# Substitutions in an antibody Fv against an actinomycete carrier domain

A helical methionine, its flexible, nonpolar side chain within reach of both antibody chains, marked the site studied here. The target was a carrier domain-containing protein from Actinomycetes, and the binder was an antibody Fv.

Target sequence: MSDQPTTAPVTAESIEQALLSFLEERTKTAVPPTQDLFASGLVSSMFAMELVVHLEQHYEVAIVGADLKLDNFRTVRQMTELVLRLRDASAAVGGA

Starting design: VH: EVQLLESGGGLVQPGGSLRLSCAASGFTFSDSDMSWVRQAPGKGLEWVSAIFVIGGETYYADSVKGRFTISRDNSKNTLYLQMNSLRAEDTAVYYCVKDLFFLQFSDDDDVGSWGRGTTVTVSS VL: QSVLTQPPSVSEAPGQRVTIACSGSSSNIGSFYVSWYQQLPGKAPTLLIYYTRRRASGVSDRFSGSKSGTSASLAISGLQSEDEADYYCAAYDSSTRSLVFGGGTKVTVL

A model of the two together, with the target as the first chain:
């Protein structure tokens, strides 16, 4: 694969790996990307408040309104998808 | 309709104990994070404690840690606050509050409901 | 002293607009949503605003919330005598892992 991006890539894989590492550091537990973080008891409601901060600051996105629904934070994969959607929406507005 | 009814307040001497109750109805109690907030006479609001659905984890303000214990009985739709080693500065109206942190773990959209409060007076 | 700072009182004539400031820090308002509560004299608090801007069910569109940086604001337009109350801001604070309230602002309608 020889396709070369014009900027440093932020990809689903890179976001997912960063979030897995962040959670492993904080919970001391290896976490599959599809594991329900709340039903499993790995993430508390207060830690979820801190996750919102982490995502906003690390990826420079705003998480407001409907984006704060629990389903967007239930798994690492869902948080990865949320971050990608918010970055794409921000890039599209800024590129106009 | 969400209803929260606090009880168990009263007059108690310093060093004494009280147990507050909050009877809940109109929502799925077991799916809701619950909190206690207090208001001293003529003062503002102070968060006291919370109990979360996930893991049954409990949190306390520093001012009450070690003296107060929050708990719930989901079979009775009741939230409790056991208050030990009471001090004069614990004198307040105590409110039961549903979903004070606004993380929605259920489909219930009725967040941030408050009871009418129960009064605790700690005086010699 | 409250972690979040509010003016102790504001006053305006009926029909005018008031704003209530709520100053915090990066560990609370700067990172987390703000909620606002109305407390009518002798009553329990009721939720006005959550998620910084979203009105609770049944709350008039005369009430609006916003934030910029580490400061939040509640605005009341078309001020009416029934708006006389104490108003509190609140936010999660990650440094203390607790919910923190402002000291409250008494709104007086002149």
């Amino acid at each position: 694969m020889s396709d070369q991006p014009t900027t440093a890539p932020v990809t689903a894989e890179s976001i997912e790996q960063a979030l897995l590492s962040f959670l492993e550091e904080r919970t001391k537990t290896a976490v599959p990307p599809t594991q329900d973080l709340f039903a499993s008891g790995l993430v508390s409601s207060m830690f979820a408040m801190e996750l919102v901060v982490h995502l906003e600051q690390h990826y420079e996105v705003a998480i407001v309104g409907a984006d704060l629904k629990l389903d967007n934070f239930r798994t690492v994969r869902q948080m990865t998808e949320l971050v990608l959607r918010l970055r794409d929406a921000s890039a599209a507005v800024g590129g106009a | 309709e969400v209803q929260l009814l606090e009880s168990g307040g009263g007059l108690v001497q310093p060093g004494g104990s009280l147990r507050l109750s909050c009877a809940a109805s109109g929502f799925t109690f077991s799916d809701s994070d619950m909190s206690w907030v207090r208001q001293a006479p003529g003062k503002g609001l102070e968060w006291v404690s919370a109990i979360f659905v996930i893991g049954g984890e409990t949190y306390y303000a520093d001012s009450v840690k070690g003296r107060f214990t929050i708990s719930r009985d989901n079979s009775k739709n009741t939230l409790y606050l056991q208050m030990n080693s009471l001090r004069a500065e614990d004198t307040a109206v105590y409110y039961c509050v549903k979903d004070l942190f606004f993380l929605q773990f259920s489909d219930d959209d009725d967040v941030g409901s408050w009871g009418r409060g129960t009064t605790v007076t700690v005086s010699s | 002293q409250s972690v979040l700072t509010q003016p102790p009182s504001v006053s305006e004539a009926p029909g005018q607009r008031v704003t209530i400031a709520c100053s915090g820090s990066s560990s609370n308002i700067g990172s987390f949503y703000v909620s606002w509560y109305q407390q009518l004299p002798g009553k329990a608090p009721t939720l006005l605003i959550y998620y910084t801007r979203r009105r609770a069910s049944g709350v008039s569109d005369r009430f609006s919330g916003s934030k910029s940086g580490t400061s939040a604001s509640l605005a009341i337009s078309g001020l009416q005598s029934e708006d006389e109350a104490d108003y509190y801001c609140a936010a999660y604070d990650s440094s203390t892992r607790s919910l923190v309230f402002g000291g409250g602002t008494k709104v007086t309608v002149l």

That methionine was target M49, with M46 about a helical turn away. Numbering is sequential along each chain and follows no antibody convention. All structures and binding changes described here were computed, and none was observed in an experiment. Each step was built on and compared with the reference, meaning the best design up to that point.

## Step 1: heavy-chain E57S and light-chain Y92W

Heavy-chain E57, in CDR-H2, rested against target S44, while light-chain Y92, in CDR-L3, lay against target M46 and M49. The prediction for the pair of substitutions was that binding went down.

The variant could not be placed reliably on the target. The larger tryptophan may have crowded the methionines, or the shorter serine may have lost its reach, but the two effects could not be separated.

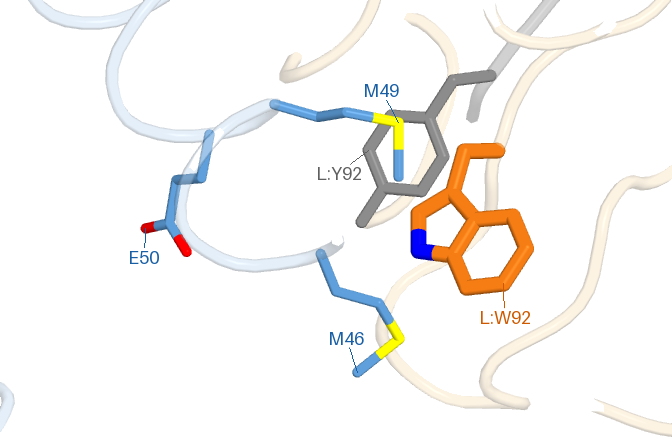
Light-chain Y92W is shown with the old side chain in gray, the new one in orange, and target M46, M49 and E50 in blue. Here and below, any dashes link polar atoms that lie close in one sampled model; some don't hold up in repeat predictions, and the text doesn't count them.

## Step 2: heavy-chain D33F and I54V

Heavy-chain D33, in CDR-H1, had no consistent contact with the target, and I54, in CDR-H2, leaned on target F38. In the model, these substitutions rendered the binder less sticky toward the target.

No dependable structure of the complex emerged. Possibly valine, one carbon smaller, covered F38 less well, or a phenyl ring fitted poorly in place of a small acid.

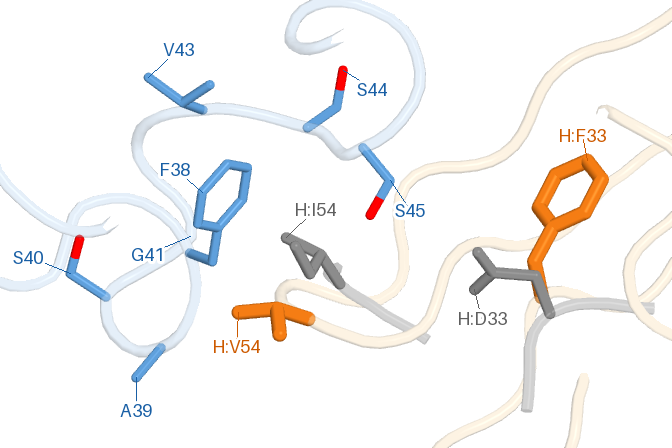
Heavy-chain I54V and D33F are shown near target F38, S44 and S45.

## Step 3: light-chain Y33S

Light-chain Y33, in CDR-L1, hydrogen-bonded to the backbone of target I63 and V64 and lay against V64 and L68. Here Y33S kept predicted binding about steady, and it was not retained.

Serine made no lasting contact with the target. The tyrosine's interactions therefore seemed to offer little net benefit, perhaps because an interface hydrogen bond often just replaces one made with water.

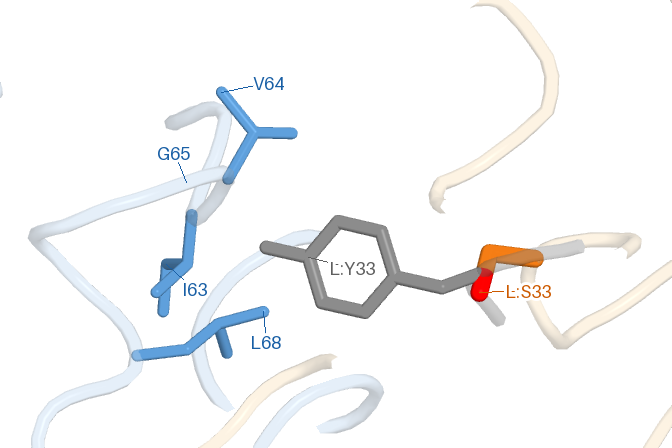
Light-chain Y33S is shown beside target I63, V64, G65 and L68.

## Step 4: light-chain Y92K

Lysine replaced the CDR-L3 tyrosine that touched target M46 and M49. With Y92K made, the binder was expected to bind the target worse.

The bound arrangement became uncertain, and the loss could be assigned to this one position. Methionine packs well against aromatic rings, and a flexible, charged side chain was probably a poor replacement for that flat surface.

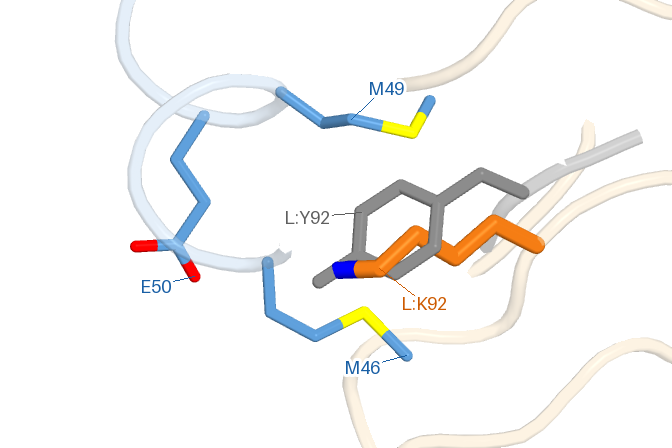
Light-chain Y92K is shown with target M46, M49 and E50.

## Step 5: heavy-chain F105Y and light-chain S31A

Heavy-chain F105, in CDR-H3, sat against target L70, and light-chain S31, in CDR-L1, against target V53. The computed call was that binding went up, and this variant became the reference.

Y105 kept the contact with L70, while A31 only grazed target V53 and Q57. Tyrosine preserved the ring and added a hydroxyl, and alanine removed a hydroxyl next to a nonpolar valine. Either could have helped, but the contacts did not explain the gain.

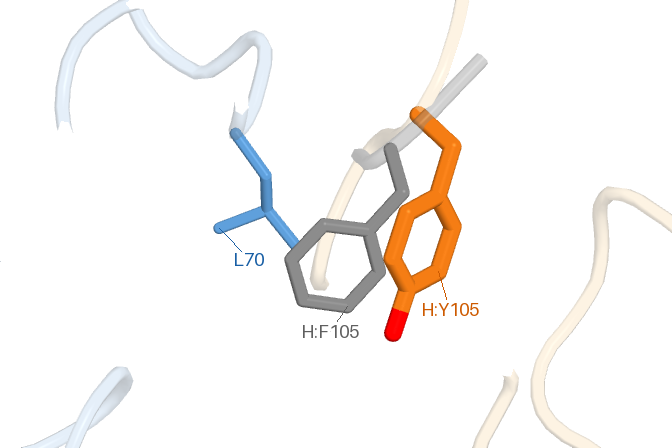
Heavy-chain F105Y is shown at target L70, with the old binder laid onto the new pose.

## Step 6: heavy-chain F102P and Q104R

Both positions lay in CDR-H3, where F102 had no persistent target contact and Q104 shared a backbone-to-backbone hydrogen bond with target L70. As modelled, the pair left the binder less sticky toward the target and was set aside.

There was no trustworthy pose to inspect. Proline restricts the backbone and lacks an amide hydrogen, so it may have disfavored the loop shape used by this reference. This step alone could not apportion the loss.

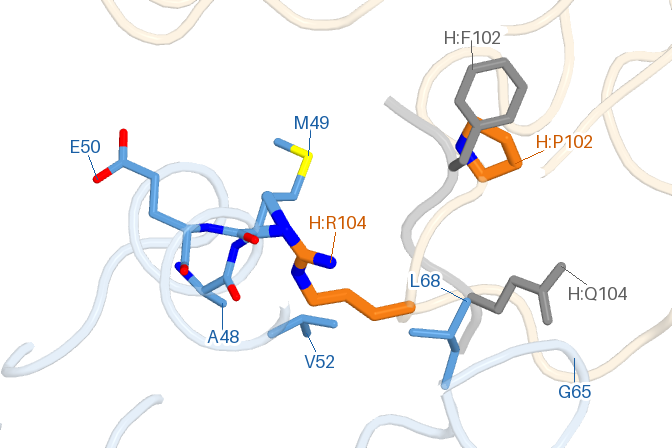
Heavy-chain Q104R and F102P are shown near target M49, V52, G65 and L68.

## Step 7: heavy-chain E57S and Y105D, light-chain F32L

In the reference, heavy-chain E57 touched target S44 and hydrogen-bonded to the backbone and side chain of S45. Heavy-chain Y105 met target L70, and light-chain F32, in CDR-L1, covered target E50 and V53. Together the substitutions lowered predicted binding.

S57 only brushed S44, D105 left L70 for a marginal contact with target K69, and L32 settled on target M49 and V52. Heavy-chain Q104 lost its backbone bond to L70, and heavy-chain D107 its salt bridge to K69. Light-chain R97 gained a salt bridge to target E50 but approached the like-charged target R26. The smaller side chains probably loosened several parts of the interface at once.

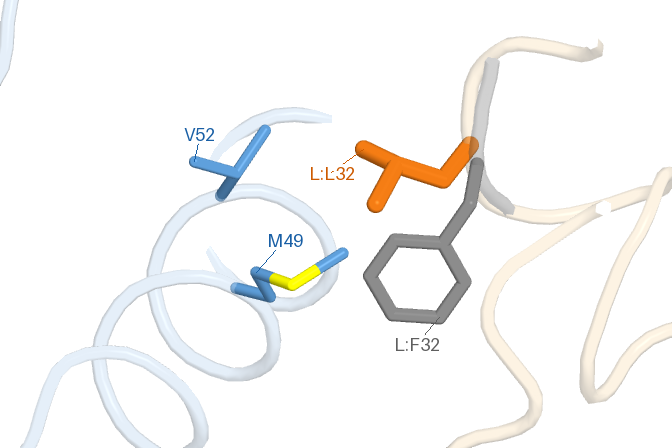
Light-chain F32L is shown by target M49 and V52, with the old binder laid onto the new pose.

## Step 8: heavy-chain F101E, S106D and D107E

Within CDR-H3, F101 pressed on target M46 and M49, S106 skimmed target K69, and D107 formed a salt bridge with that lysine. With these substitutions made, the binder was predicted to bind far worse.

The model found no convincing placement. A carboxylate is costly to bury against methionines, which made F101E a plausible cause, although the other substitutions may have contributed.

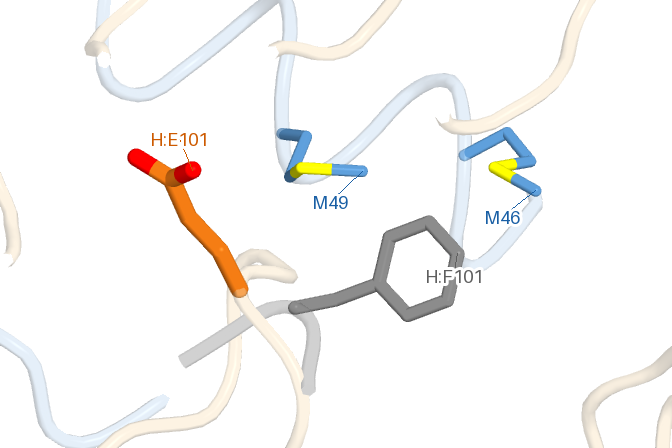
Heavy-chain F101E is shown at target M46 and M49, with the variant laid onto the earlier design's pose.

## Step 9: heavy-chain S106T and light-chain R97K

Heavy-chain S106 made only glancing contact with target K69, as did light-chain R97, in CDR-L3, with target M46 and E50. The prediction was that binding stayed roughly flat, so the reference stood.

T106 still brushed K69, and K97 brushed M46. Both substitutions conserved the chemistry of loosely engaged positions, which likely accounted for the lack of change.

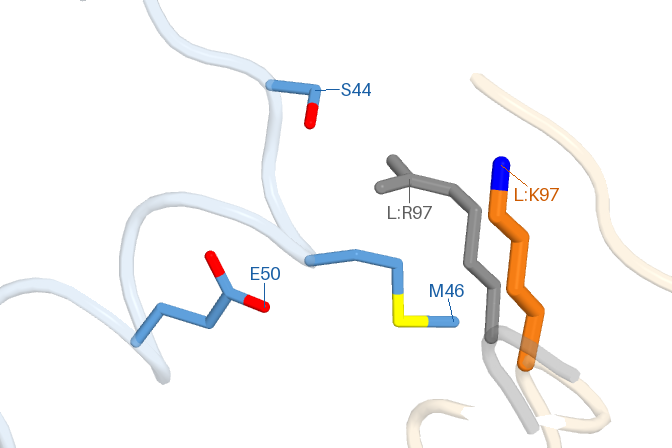
Light-chain R97K is shown near target S44, M46 and E50.

## Step 10: heavy-chain Q104R

Arginine again replaced the glutamine whose backbone bonded to target L70, this time alone. In the model, Q104R rendered the binder stickier toward the target, and it was carried forward.

R104 preserved the backbone bond and added packing against target L68. Arginine's long aliphatic stem can serve as a nonpolar surface, which may explain the gain. The result also pointed to proline as the liability in the setting of step 6.

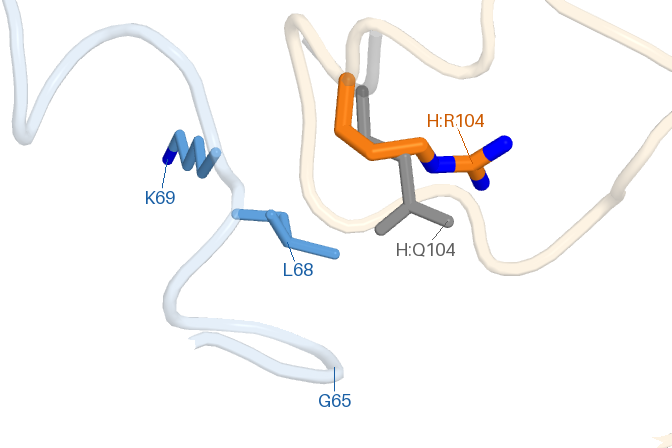
Heavy-chain Q104R is shown with target G65, L68 and K69.

## Step 11: heavy-chain F102P, light-chain A31S and Y33F

Heavy-chain F102 still lacked a consistent partner on the target. Light-chain A31 grazed target V53 and Q57, and light-chain Y33 now both touched and hydrogen-bonded to target E56. Here the substitutions lowered predicted binding sharply.

No reliable complex was obtained. Proline may again have disturbed CDR-H3, but its effect could not be separated from the return of serine or the loss of the tyrosine hydroxyl.

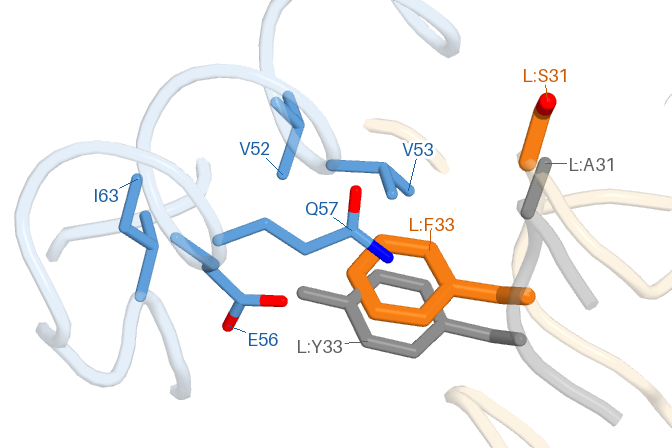
Light-chain Y33F and A31S are shown near target V52, V53, E56 and Q57.

## Step 12: light-chain Y51G

Light-chain Y51, in CDR-L2, rested on target L68. With its side chain removed, the binder was expected to bind worse.

Glycine had no stable contact with the target. Elsewhere, target L70 lost its contact with heavy-chain L103 and gained one with heavy-chain I54. The ring probably supplied useful cover for L68, though glycine may also have loosened the loop.

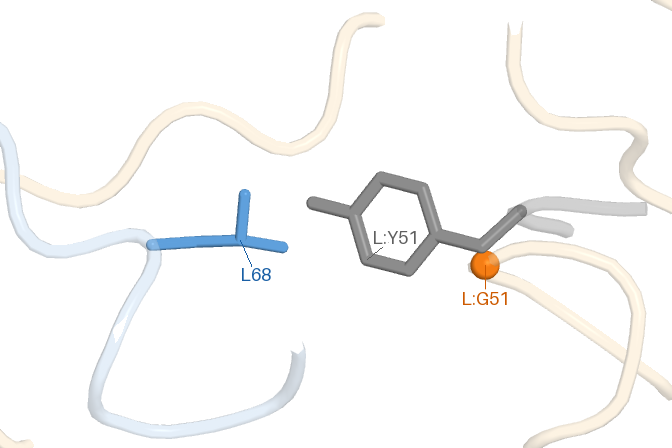
Light-chain Y51G is shown beside target L68.

## Step 13: heavy-chain D99E, light-chain Y33F and R97E

Heavy-chain D99, in CDR-H3, had no regular target contact. Light-chain Y33 lay against target E56 and hydrogen-bonded to it, and light-chain R97 scarcely reached target M46. The computed call was that binding went up, and all three substitutions entered the reference.

The binder shifted on the target. F33 lay against target V52, V53, E56 and L68, E97 packed against M46, and E99 remained without a steady contact. In the heavy chain, F52 moved from target M46 to M49, I54 reached L70 and F102 reached A48, while F101 lost M46 and L103 lost M49. Removing the hydroxyl may have let the ring at position 33 settle on a more nonpolar patch, but no single substitution could be credited.

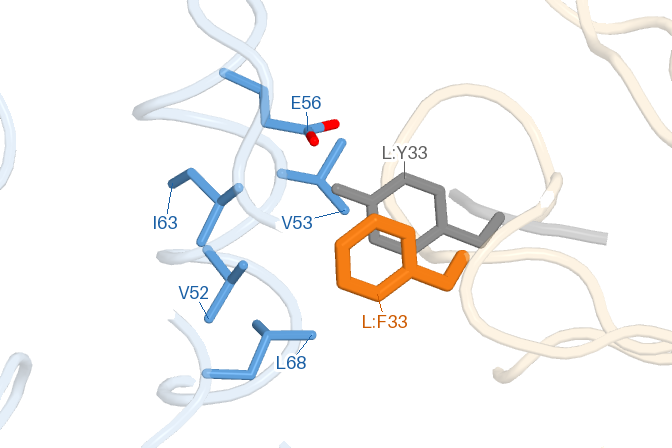
Light-chain Y33F is shown with target V52, V53, E56 and L68.

## Step 14: light-chain A56P

Light-chain A56, in CDR-L2, made no sustained contact with the target. As modelled, A56P left the binder neither appreciably more nor less sticky, and the reference was unchanged.

Proline likewise stayed off the target. A salt bridge between light-chain R53 and target E56 disappeared, which suggested that this ion pair contributed little.

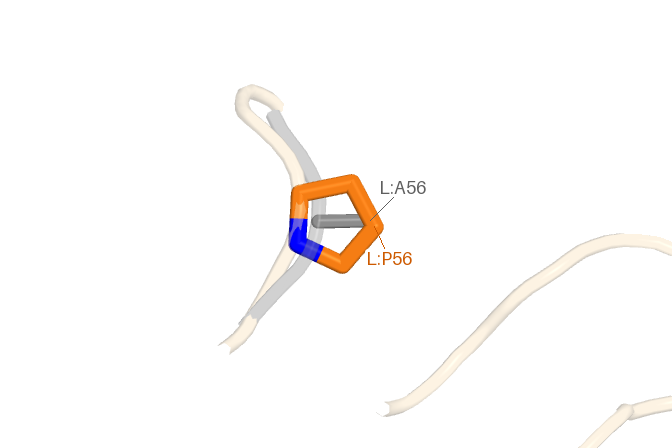
Light-chain A56P is shown with no target residue close enough to be drawn.

## Step 15: heavy-chain F102P and light-chain A56P

In the shifted reference, heavy-chain F102 nestled among target A48, M49, V52, L70 and F73, whereas light-chain A56 lay outside the interface. Here the pair raised predicted binding, and both were kept.

P102 touched M49, and P56 still had no stable contact. Heavy-chain E57 and F101 gained packing against target S45, and heavy-chain L103 reached target F38 while losing a backbone bond to L68. Light-chain F33 also left L68, and the light-chain R53 salt bridge was again lost.

Because A56P alone had been neutral, F102P was the likely source of the gain. Variants carrying it had fared worse in steps 6 and 11, so the shifted pose may have suited a constrained loop in a way the earlier one did not.

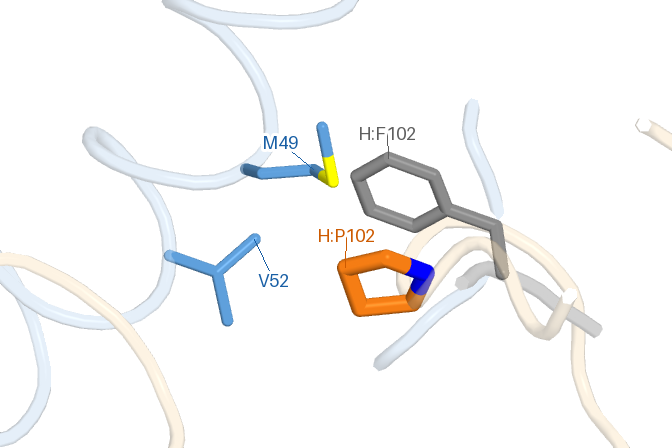
Heavy-chain F102P is shown by target M49 and V52, with the old binder laid onto the new pose.

## The final design

Step 15 gave the best design, predicted to bind far better than the start and modelled with a confident interface. It carried heavy-chain D99E, F102P, Q104R and F105Y, together with light-chain S31A, Y33F, A56P and R97E.

Final design: VH: EVQLLESGGGLVQPGGSLRLSCAASGFTFSDSDMSWVRQAPGKGLEWVSAIFVIGGETYYADSVKGRFTISRDNSKNTLYLQMNSLRAEDTAVYYCVKELFPLRYSDDDDVGSWGRGTTVTVSS VL: QSVLTQPPSVSEAPGQRVTIACSGSSSNIGAFFVSWYQQLPGKAPTLLIYYTRRRPSGVSDRFSGSKSGTSASLAISGLQSEDEADYYCAAYDSSTESLVFGGGTKVTVL

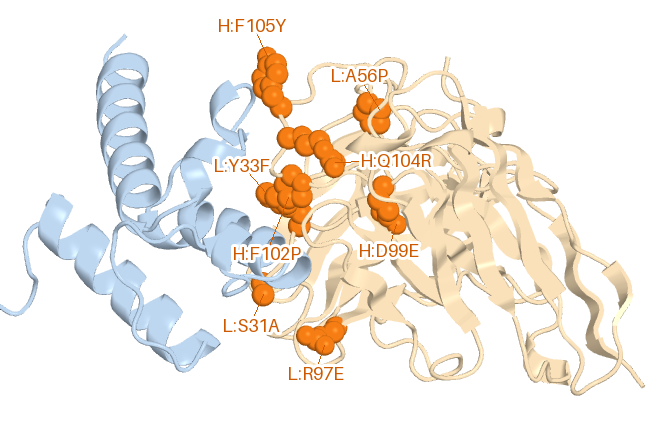
The whole final complex is shown with the target in pale blue, the binder in pale orange, and the side chains that differ from the start as orange spheres.

## What the target wanted from a binder

The predictions favored aromatic rings around target M46 and M49, supplied by heavy-chain F52, Y59 and F101 and light-chain F32 and Y92. They also favored nonpolar cover nearby: heavy-chain L103 on target F38, V52, L70 and F73, heavy-chain I54 on L70, and light-chain Y51 on L68. Light-chain F33 covered target V52 and V53, although that position had tolerated serine in the starting design. Polar anchors ran from heavy-chain E57 and the I54 backbone to target S45, and from the L103 backbone to that of L70.

In CDR-H3, arginine at 104 improved predicted binding when introduced, while proline at 102 was favored only after the pose had shifted. The clearest substitutions to avoid were lysine at light-chain 92 and glycine at light-chain 51. Acidic replacements for the rings at heavy-chain 101 and 105, and serine at heavy-chain 57, were also disfavored, though they were tested only alongside other changes.